# Mutating a minibinder against a Bacillus DUF4274 protein

The target is a DUF4274 domain-containing protein from an unclassified Bacillus.

Target sequence: MDKSEVSLLKHFLYDDEKDKAKQYLTKTTDSLFLHYFAMNYNWDQGFDLPSVILENKACDFGTGLCMFHSSDGIRLLISPEEVSQSSLEGWKVFVNKVAQKLIDEGFVLKNISYEPDITKVQRYKLRKSKIPDILIEPSPGERVQVLMI

Starting binder sequence: MSEEILRELEAILRSVIRRYPNLTEDQAVRAARGQKFKIKMKFGIELDPDEVERALRRLYRRIKRE

Folding the sequences together gives this model.
Amino acid sequence: MDKSEVSLLKHFLYDDEKDKAKQYLTKTTDSLFLHYFAMNYNWDQGFDLPSVILENKACDFGTGLCMFHSSDGIRLLISPEEVSQSSLEGWKVFVNKVAQKLIDEGFVLKNISYEPDITKVQRYKLRKSKIPDILIEPSPGERVQVLMI
Amino acid sequence: MSEEILRELEAILRSVIRRYPNLTEDQAVRAARGQKFKIKMKFGIELDPDEVERALRRLYRRIKRE
């Protein structure tokens, strides 16, 4: 990403401009911008902006996989009882939506590789628990530069 | 902040540092702070963001001295 794109990304992530961020994320065709936004997103801010990213046709399969893991999506599939009841609705809606789109291969683009942050032992246990491989294996495409801002 | 919550924050931070070993303190703390919602989901407690940031910076500095 160039310097102006990094500055814009920081602005939407950190400068309390949720409405403008939503407009930009809705309209952009820049898959890499969406991916870096998802990588740096503070999930305390809820699921509205991640949902906007997920619904954008430029959202890559690897970005969806990133959001599934970053939003603690595995917990819904294997341990939903470990979540406080007051936190369930928006989270469940988002996680189920992104998981289903990944499983159905409903993403047009598969150009950005994401590797889930899980060990080989954890992956083995998840397979034993019947979690589909598509949710826990690295996604196809090219790895991107790590950009944590 | 309870010891159990501090252990969970430390686990989050160590995972960030392990995955991205070249991050600055600010970057690592920000990445770990972005996972605070996991504390709310697991323990039902909404932590003060400033308290979390201070705890994470103290933990980071301790981890880097190891």

Every structure and effect on binding here comes from a prediction model, so each is presumably a reasonable guess, but none is a measurement.

## The binder's helix 2 and its surroundings

Q: Round 1 takes the starting binder as the template and adds p.Phe37Trp and p.Leu59Val. Phe37, in helix 2, packs against target Trp43, Asp44, Ser71 and Asp72, with a backbone hydrogen bond to Asp44. Leu59, in helix 3, makes no lasting target contact. What happens?

A: Computed binding goes down, and the model cannot place the binder reliably. Tryptophan may be too bulky here, or valine may weaken the binder's fold.

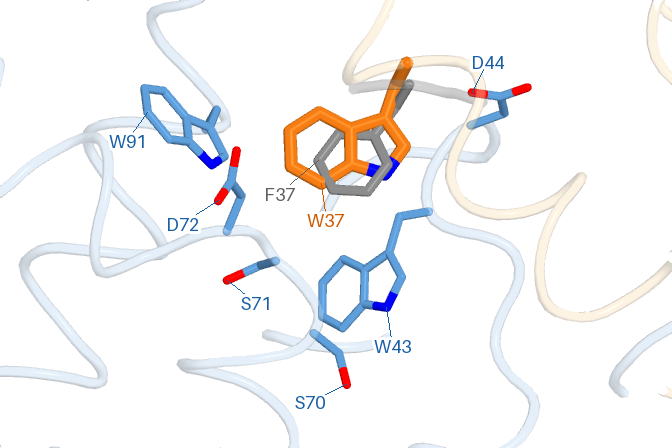
Binder mutation p.Phe37Trp, old side chain gray and new orange, with target residues including Trp43, Asp44 and Ser71 in blue. Here and below, any dashes link polar atoms that lie close in one sampled model; the text counts only contacts that most of the models share.

Q: Round 2 combines p.Tyr20Phe with p.Phe37Arg. Binder Tyr20, in a loop, rests on target Val146 and Met148, while Phe37 lies against target Trp43. How does this pair fare?

A: The predicted effect is strongly negative, with no dependable docking. Burying a charge beside an aromatic ring could be costly, although the loss of Tyr20's hydroxyl may also matter.

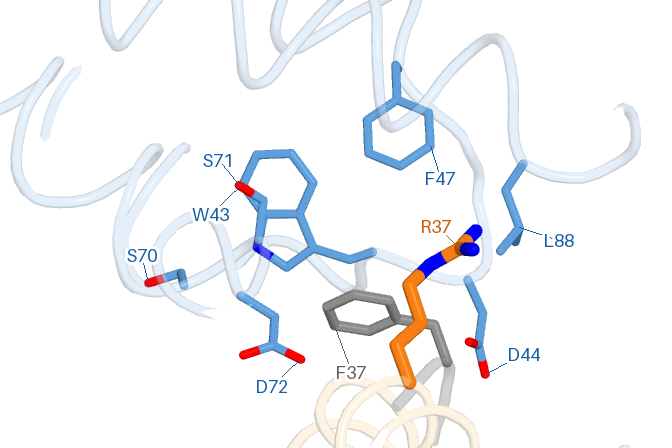
Mutation p.Phe37Arg with target Trp43, Asp44, Phe47 and Asp72.

Q: Round 3 tries p.Phe37Pro alone, replacing the ring that packs on target Trp43. What does proline do?

A: The binder is predicted to bind much worse, and its position is uncertain. Proline has no backbone NH and probably distorts helix 2, besides filling less space.

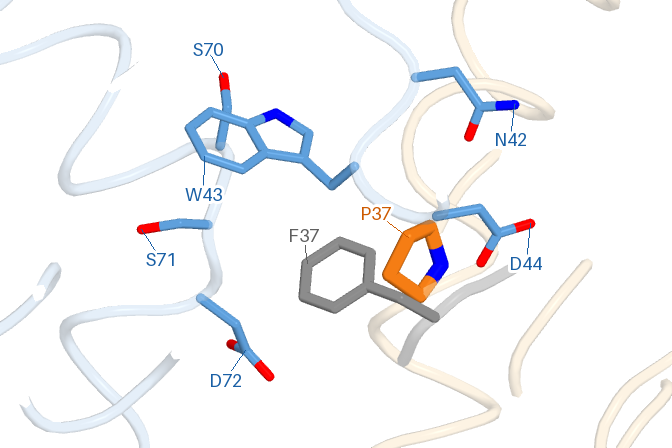
Mutation p.Phe37Pro with target Trp43, Asp44 and Ser71.

Q: Round 4 brings p.Arg19Asn and p.Arg30Tyr. In helix 1, Arg19 touches target Asp117 and hydrogen-bonds to the Glu115 backbone. In helix 2, Arg30 packs on target Tyr14 and Ile149 and bonds to the latter's backbone. What follows?

A: Computed binding goes down sharply, and no trustworthy complex emerges. Either replacement might fail to reach the backbone its arginine held.

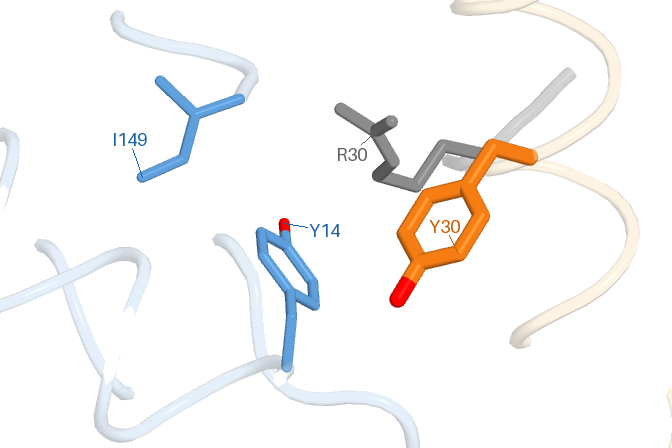
Mutation p.Arg30Tyr with target Tyr14 and Ile149.

Q: Round 5 makes p.Arg33Tyr, where helix 2 only grazes target Asn42 and Asp44. Does it matter?

A: The predicted effect is about neutral, so the template stays. Tyr33 just brushes target Asn42, and binder Lys36 stops packing on target Asp44. This peripheral position seems to contribute little.

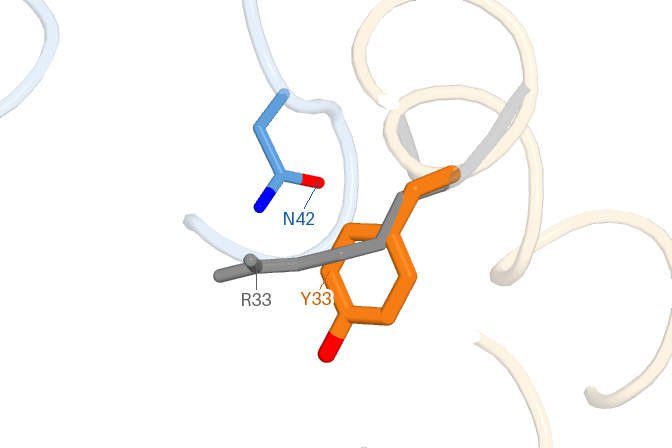
Mutation p.Arg33Tyr with target Asn42.

## Helix 2, from Lys36 to Phe43

Q: Round 6 introduces p.Met41Ile. Binder Met41 packs on target Val83 and Trp91 and forms a backbone-to-backbone hydrogen bond with Ser84. How does a branched side chain do?

A: Computed binding goes up, and this becomes the template. Ile41 keeps those contacts, reaches target Leu88 and adds backbone hydrogen bonding to Ser84. Binder Lys40 also engages Ser84 and Leu88, and binder Glu8 forms a salt bridge with target Arg75. The stiffer isoleucine may fit this hydrophobic patch more snugly.

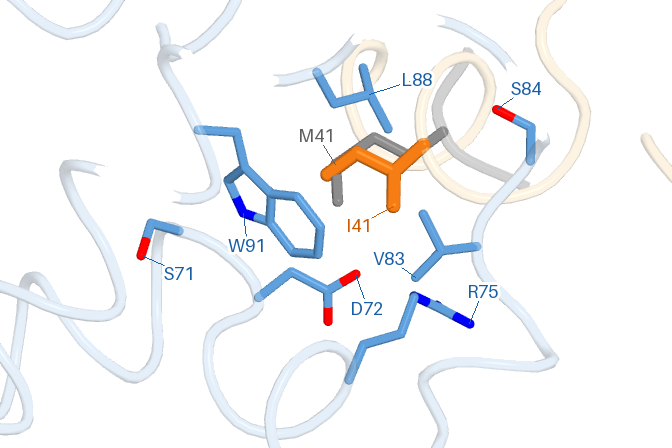
Mutation p.Met41Ile with target Val83, Ser84, Leu88 and Trp91.

Q: Round 7 applies p.Phe37Ala, trimming the side chain that meets target Trp43 and Ser71 to a methyl group. What is the result?

A: The predicted effect is heavily negative, and the binder finds no convincing placement. Alanine suits helices, so missing hydrophobic bulk is the likelier cause.

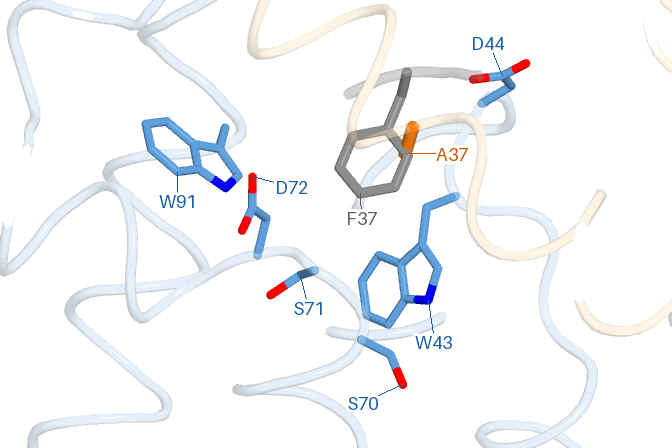
Mutation p.Phe37Ala with target Trp43, Ser71 and Trp91.

Q: Round 8 pairs p.Lys36Tyr with p.Phe37Met. Lys36 packs on target Asp44 and forms a salt bridge with it, next to Phe37's contact with target Trp43. Which way does this go?

A: The pair is predicted to bind worse. Tyr36 still touches Asp44 but has no charge to offer, while Met37 packs on target Trp43, Phe47, Ser71 and Trp91. Binder Lys40 takes over the salt bridge and releases target Ser84 and Leu88, and binder Glu8 loses target Arg75. That rearrangement may be the cost, but neither mutation can be singled out.

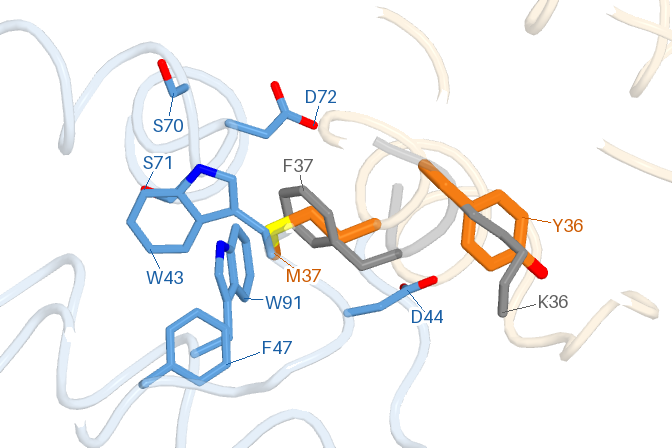
Mutations p.Phe37Met and p.Lys36Tyr with target Trp43, Asp44, Phe47 and Trp91.

Q: Round 9 tests p.Phe43Tyr. Binder Phe43, at the end of helix 2, only skims target Ser84. What does an added hydroxyl do?

A: Computed binding goes down. Tyr43 holds no steady target contact, binder Lys40 and Ile41 lose backbone hydrogen bonding to Ser84, and the Glu8 salt bridge disappears. Perhaps the hydroxyl shifts the helix end.

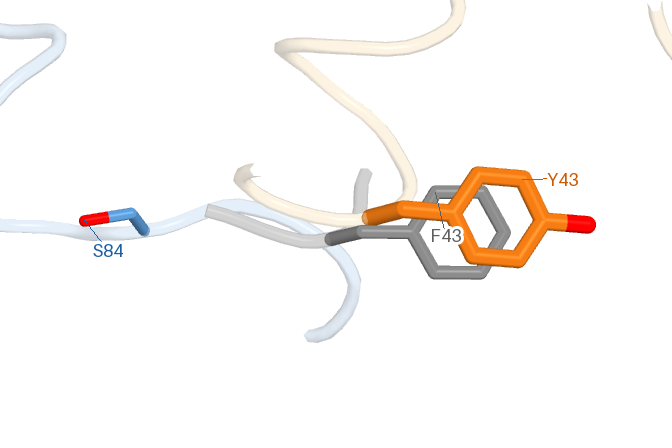
Mutation p.Phe43Tyr with target Ser84.

Q: Round 10 repeats p.Phe37Pro, again removing the ring beside target Trp43, now with Ile41 in the template. How does it fare here?

A: It is predicted to bind far worse, with no reliable docking. Ile41 apparently cannot offset a proline within the helix.

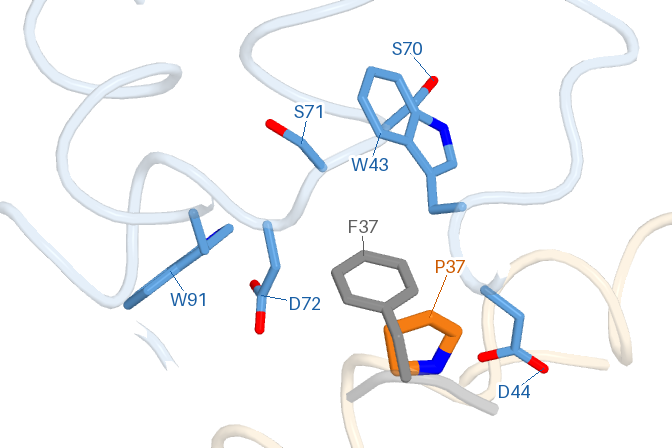
Mutation p.Phe37Pro with target Trp43, Asp44 and Trp91.

## The loops and helix 1

Q: Round 11 makes p.Tyr20His in the binder loop that rests on target Val146 and Met148. What does a different ring bring?

A: The predicted effect is negative. His20 touches the same residues, so the contacts alone do not explain this. A smaller, more polar ring may cover them less well.

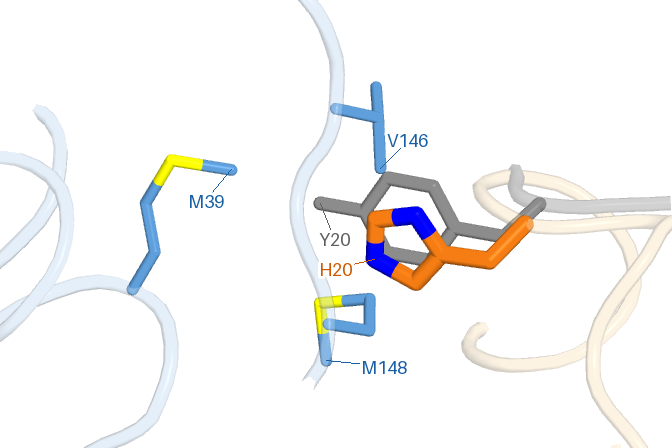
Mutation p.Tyr20His with target Met39, Val146 and Met148.

Q: Round 12 joins p.Arg30Ala and p.Gly44Asn. Arg30 packs on target Ile149 and bonds to its backbone. Binder Gly44, in the loop after helix 2, lies lightly against target Ser84 and Ser86. What happens?

A: Computed binding goes down steeply. Asn44 packs on Ser84 and hydrogen-bonds to Ser86, but Ala30 loses its hold on the target. Binder Leu23, Gly34 and Lys40 lose contacts with target Met148, Trp43 and Ser84, respectively. Both mutations are plausible causes.

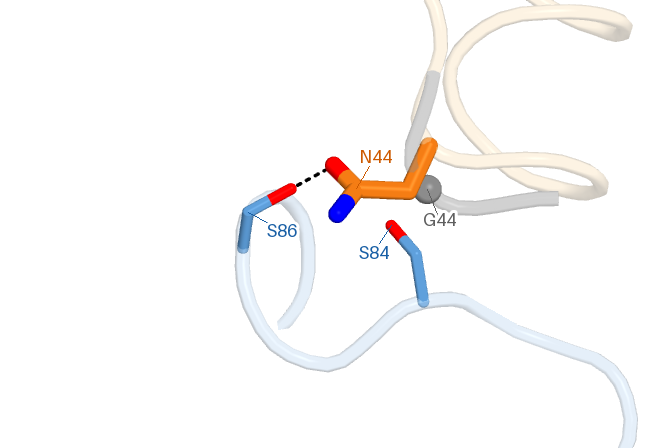
Mutation p.Gly44Asn with target Ser84 and Ser86.

Q: Round 13 combines p.Arg19Gln and p.Ile39Val. Arg19 packs on target Tyr114 and Asp117 and bonds to the Glu115 backbone, while Ile39, in helix 2, has no persistent target contact. What is the effect?

A: The design is predicted to bind much better and becomes the template. Gln19 hydrogen-bonds to Tyr114 and still packs on Asp117, which binder Arg18 now touches too. Binder Phe37 and Lys40 slip off target Asp72 and Leu88. Glutamine's amide may suit this polar site, but Val39, though still away from the target, could help through the binder's own packing.

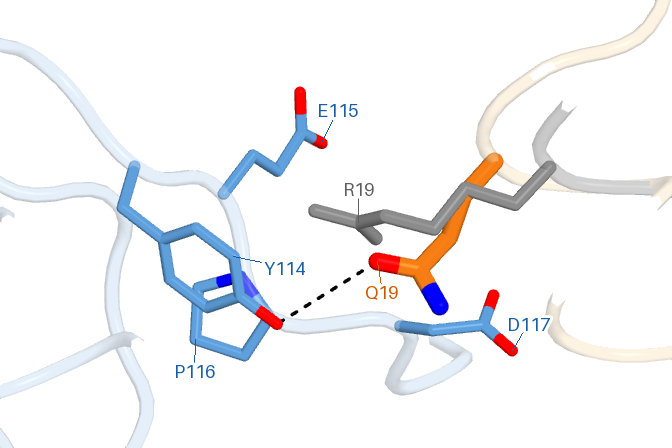
Mutation p.Arg19Gln with target Tyr114, Glu115 and Asp117.

## Helix 2 and the segments flanking it

Q: Round 14 tries p.Phe37Ile. In this template, Phe37 packs on target Trp43, Asp44 and Ser71, with a backbone hydrogen bond to Asp44. How does isoleucine compare?

A: The predicted effect is positive, and Ile37 joins the template. It packs on target Trp43 and Phe47, giving up Asp44 and Ser71. Binder Gln35 gains target Ser70, and binder Tyr20 and Gln27 pick up packing on target Met148. The site seems to favor compact hydrophobic bulk, which alanine, arginine and tryptophan would not supply. Methionine also reached Phe47, but it is more flexible and came with another mutation.

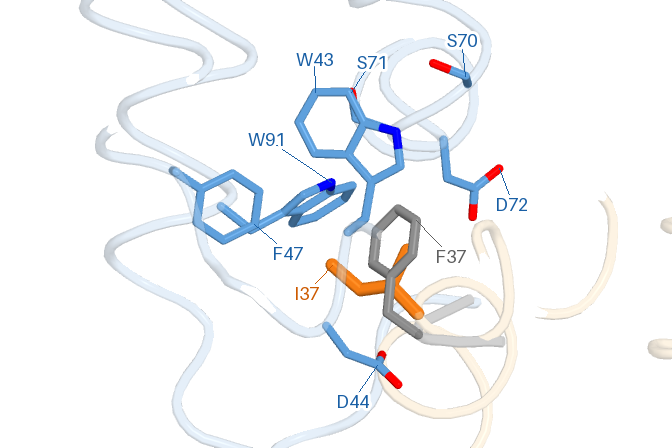
Mutation p.Phe37Ile with target Trp43, Asp44 and Phe47.

Q: Round 15 introduces p.Gly44Ser, where the binder's loop backbone now hydrogen-bonds to target Ser84. What does a small side chain change?

A: Computed binding goes down a long way. Ser44 loses that bond and merely brushes target Gln85. Binder Tyr20 and Ile41 gain target Met39 and Arg75, but binder Gln19, Gln27 and Gln35 lose contacts. The turn may need a backbone shape that glycine adopts most easily, which would also fit the asparagine result.

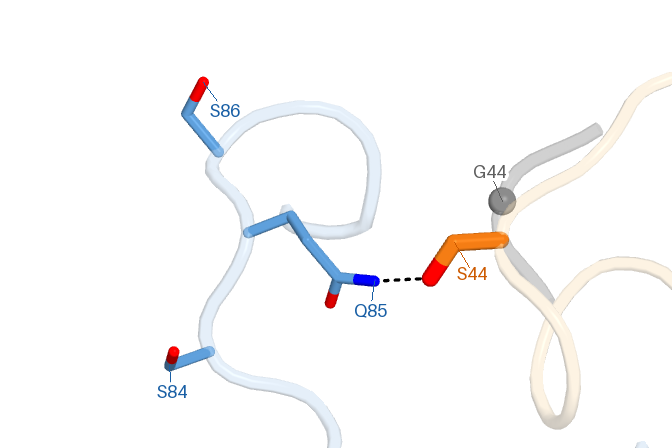
Mutation p.Gly44Ser with target Ser84, Gln85 and Ser86.

Q: Round 16 places p.Tyr20Pro in the loop covering target Val146 and Met148. How does proline do outside a helix?

A: The binder is predicted to bind far worse. Pro20 retains only Val146, and neighboring Gln19 lets go of target Tyr114 and Asp117. Proline probably covers too little surface and reshapes the loop.

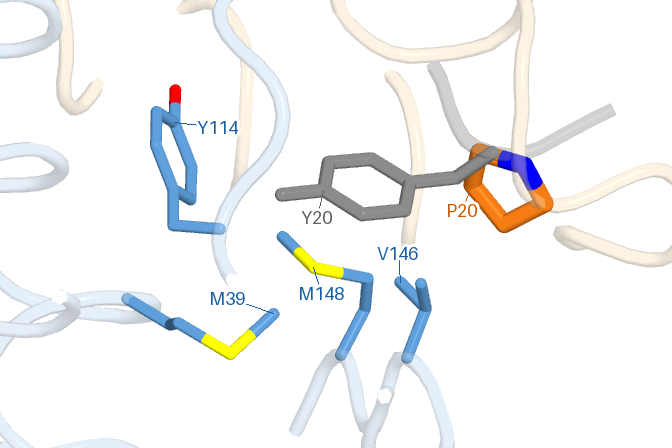
Mutation p.Tyr20Pro with target Tyr114, Val146 and Met148.

Q: Round 17 makes p.Arg30Lys, at the residue that packs on target Ile149 and bonds to its backbone. Are these bases interchangeable?

A: Computed binding is essentially unchanged, and the template keeps arginine. Lys30 preserves both interactions and touches target Tyr14, while binder Gln19 gains a bond to the target's Glu115 backbone. A long, positive side chain seems sufficient, perhaps because Ile149 ends the target chain shown, where a carboxylate would sit.

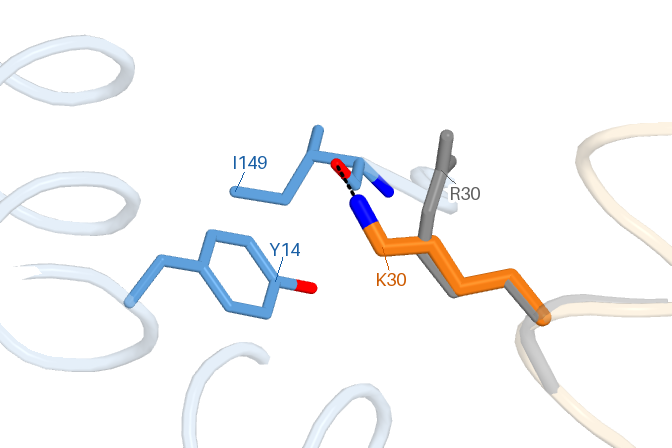
Mutation p.Arg30Lys with target Tyr14 and Ile149.

Q: Round 18 couples p.Gln35Phe with p.Lys40Arg in helix 2. Gln35 packs on target Ser70, while Lys40 touches target Leu88 and bonds through its backbone to Ser84. What follows?

A: The predicted effect is strongly negative. Phe35 keeps Ser70, and Arg40 keeps Ser84 but loses Leu88. Binder Tyr20 and Lys36 gain packing, while binder Gln19, Gln27 and Ile41 lose contacts with target Tyr114, Met148 and Asp72. Either bulkier residue might nudge the binder out of position.

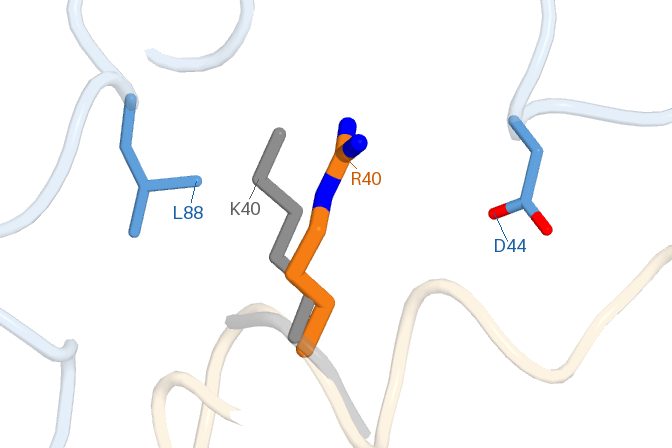
Mutation p.Lys40Arg with target Asp44 and Leu88.

Q: Round 19 brings p.Glu8Tyr and p.Leu23Met. Glu8, in helix 1, forms a salt bridge with target Arg75, and loop residue Leu23 packs on target Met148. How does the pair do?

A: Computed binding goes down markedly. Tyr8 offers Arg75 only a hydrogen bond, and Met23 stays on Met148. Binder Gln19 trades its bond with target Tyr114 for one with Asp117, Ile41 gains Arg75, and Gln27 and Gln35 lose packing. The missing charge pair may be responsible, though methionine cannot be ruled out.

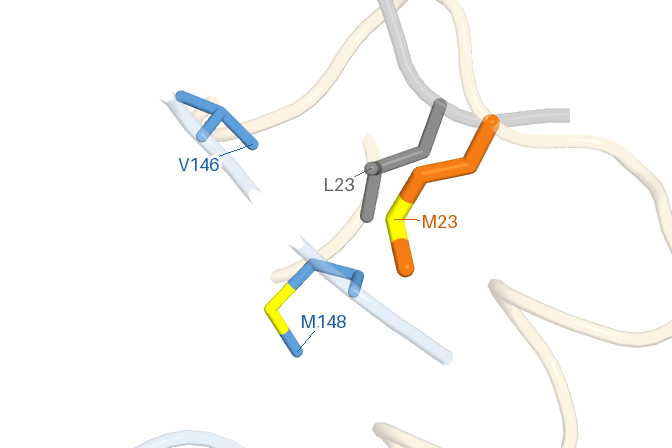
Mutation p.Leu23Met with target Val146 and Met148.

## What this target wants from a binder

The best design is the template from round 14, carrying p.Arg19Gln, p.Phe37Ile, p.Ile39Val and p.Met41Ile. It is predicted to bind far better than the starting binder, with a confidently modelled interface.

Best binder sequence: MSEEILRELEAILRSVIRQYPNLTEDQAVRAARGQKIKVKIKFGIELDPDEVERALRRLYRRIKRE

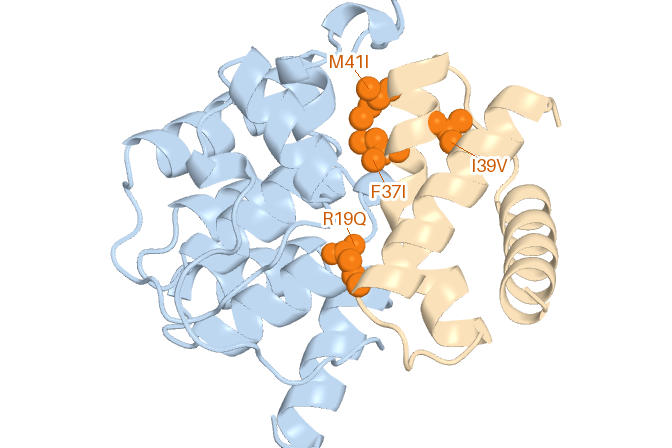
The whole final complex, with the target pale blue, the binder pale orange and side chains that differ from the start as orange spheres.

The predictions favor compact, branched hydrophobic side chains on the binder's helix 2: Ile37 against target Trp43 and Phe47, and Ile41 against target Val83, Leu88 and Trp91. They also favor keeping binder Phe43 and Gly44, which appear to support the backbone hydrogen bonds to target Ser84.

Toward the target's C-terminus, they favor binder Tyr20 over Val146 and Met148, and arginine or lysine at binder position 30 for Ile149. Binder Gln19, facing target Tyr114, is favored together with Val39, as the two were never separated. The salt bridges from binder Glu8 to target Arg75 and binder Lys36 to target Asp44 look worth keeping, though they were changed only alongside other mutations.

The predictions argue against proline or alanine at binder position 37, histidine or proline at 20, tyrosine at 43 and serine at 44. Less certainly, because the evidence comes from paired mutations, they disfavor tryptophan or arginine at 37 and added bulk at 35 and 40.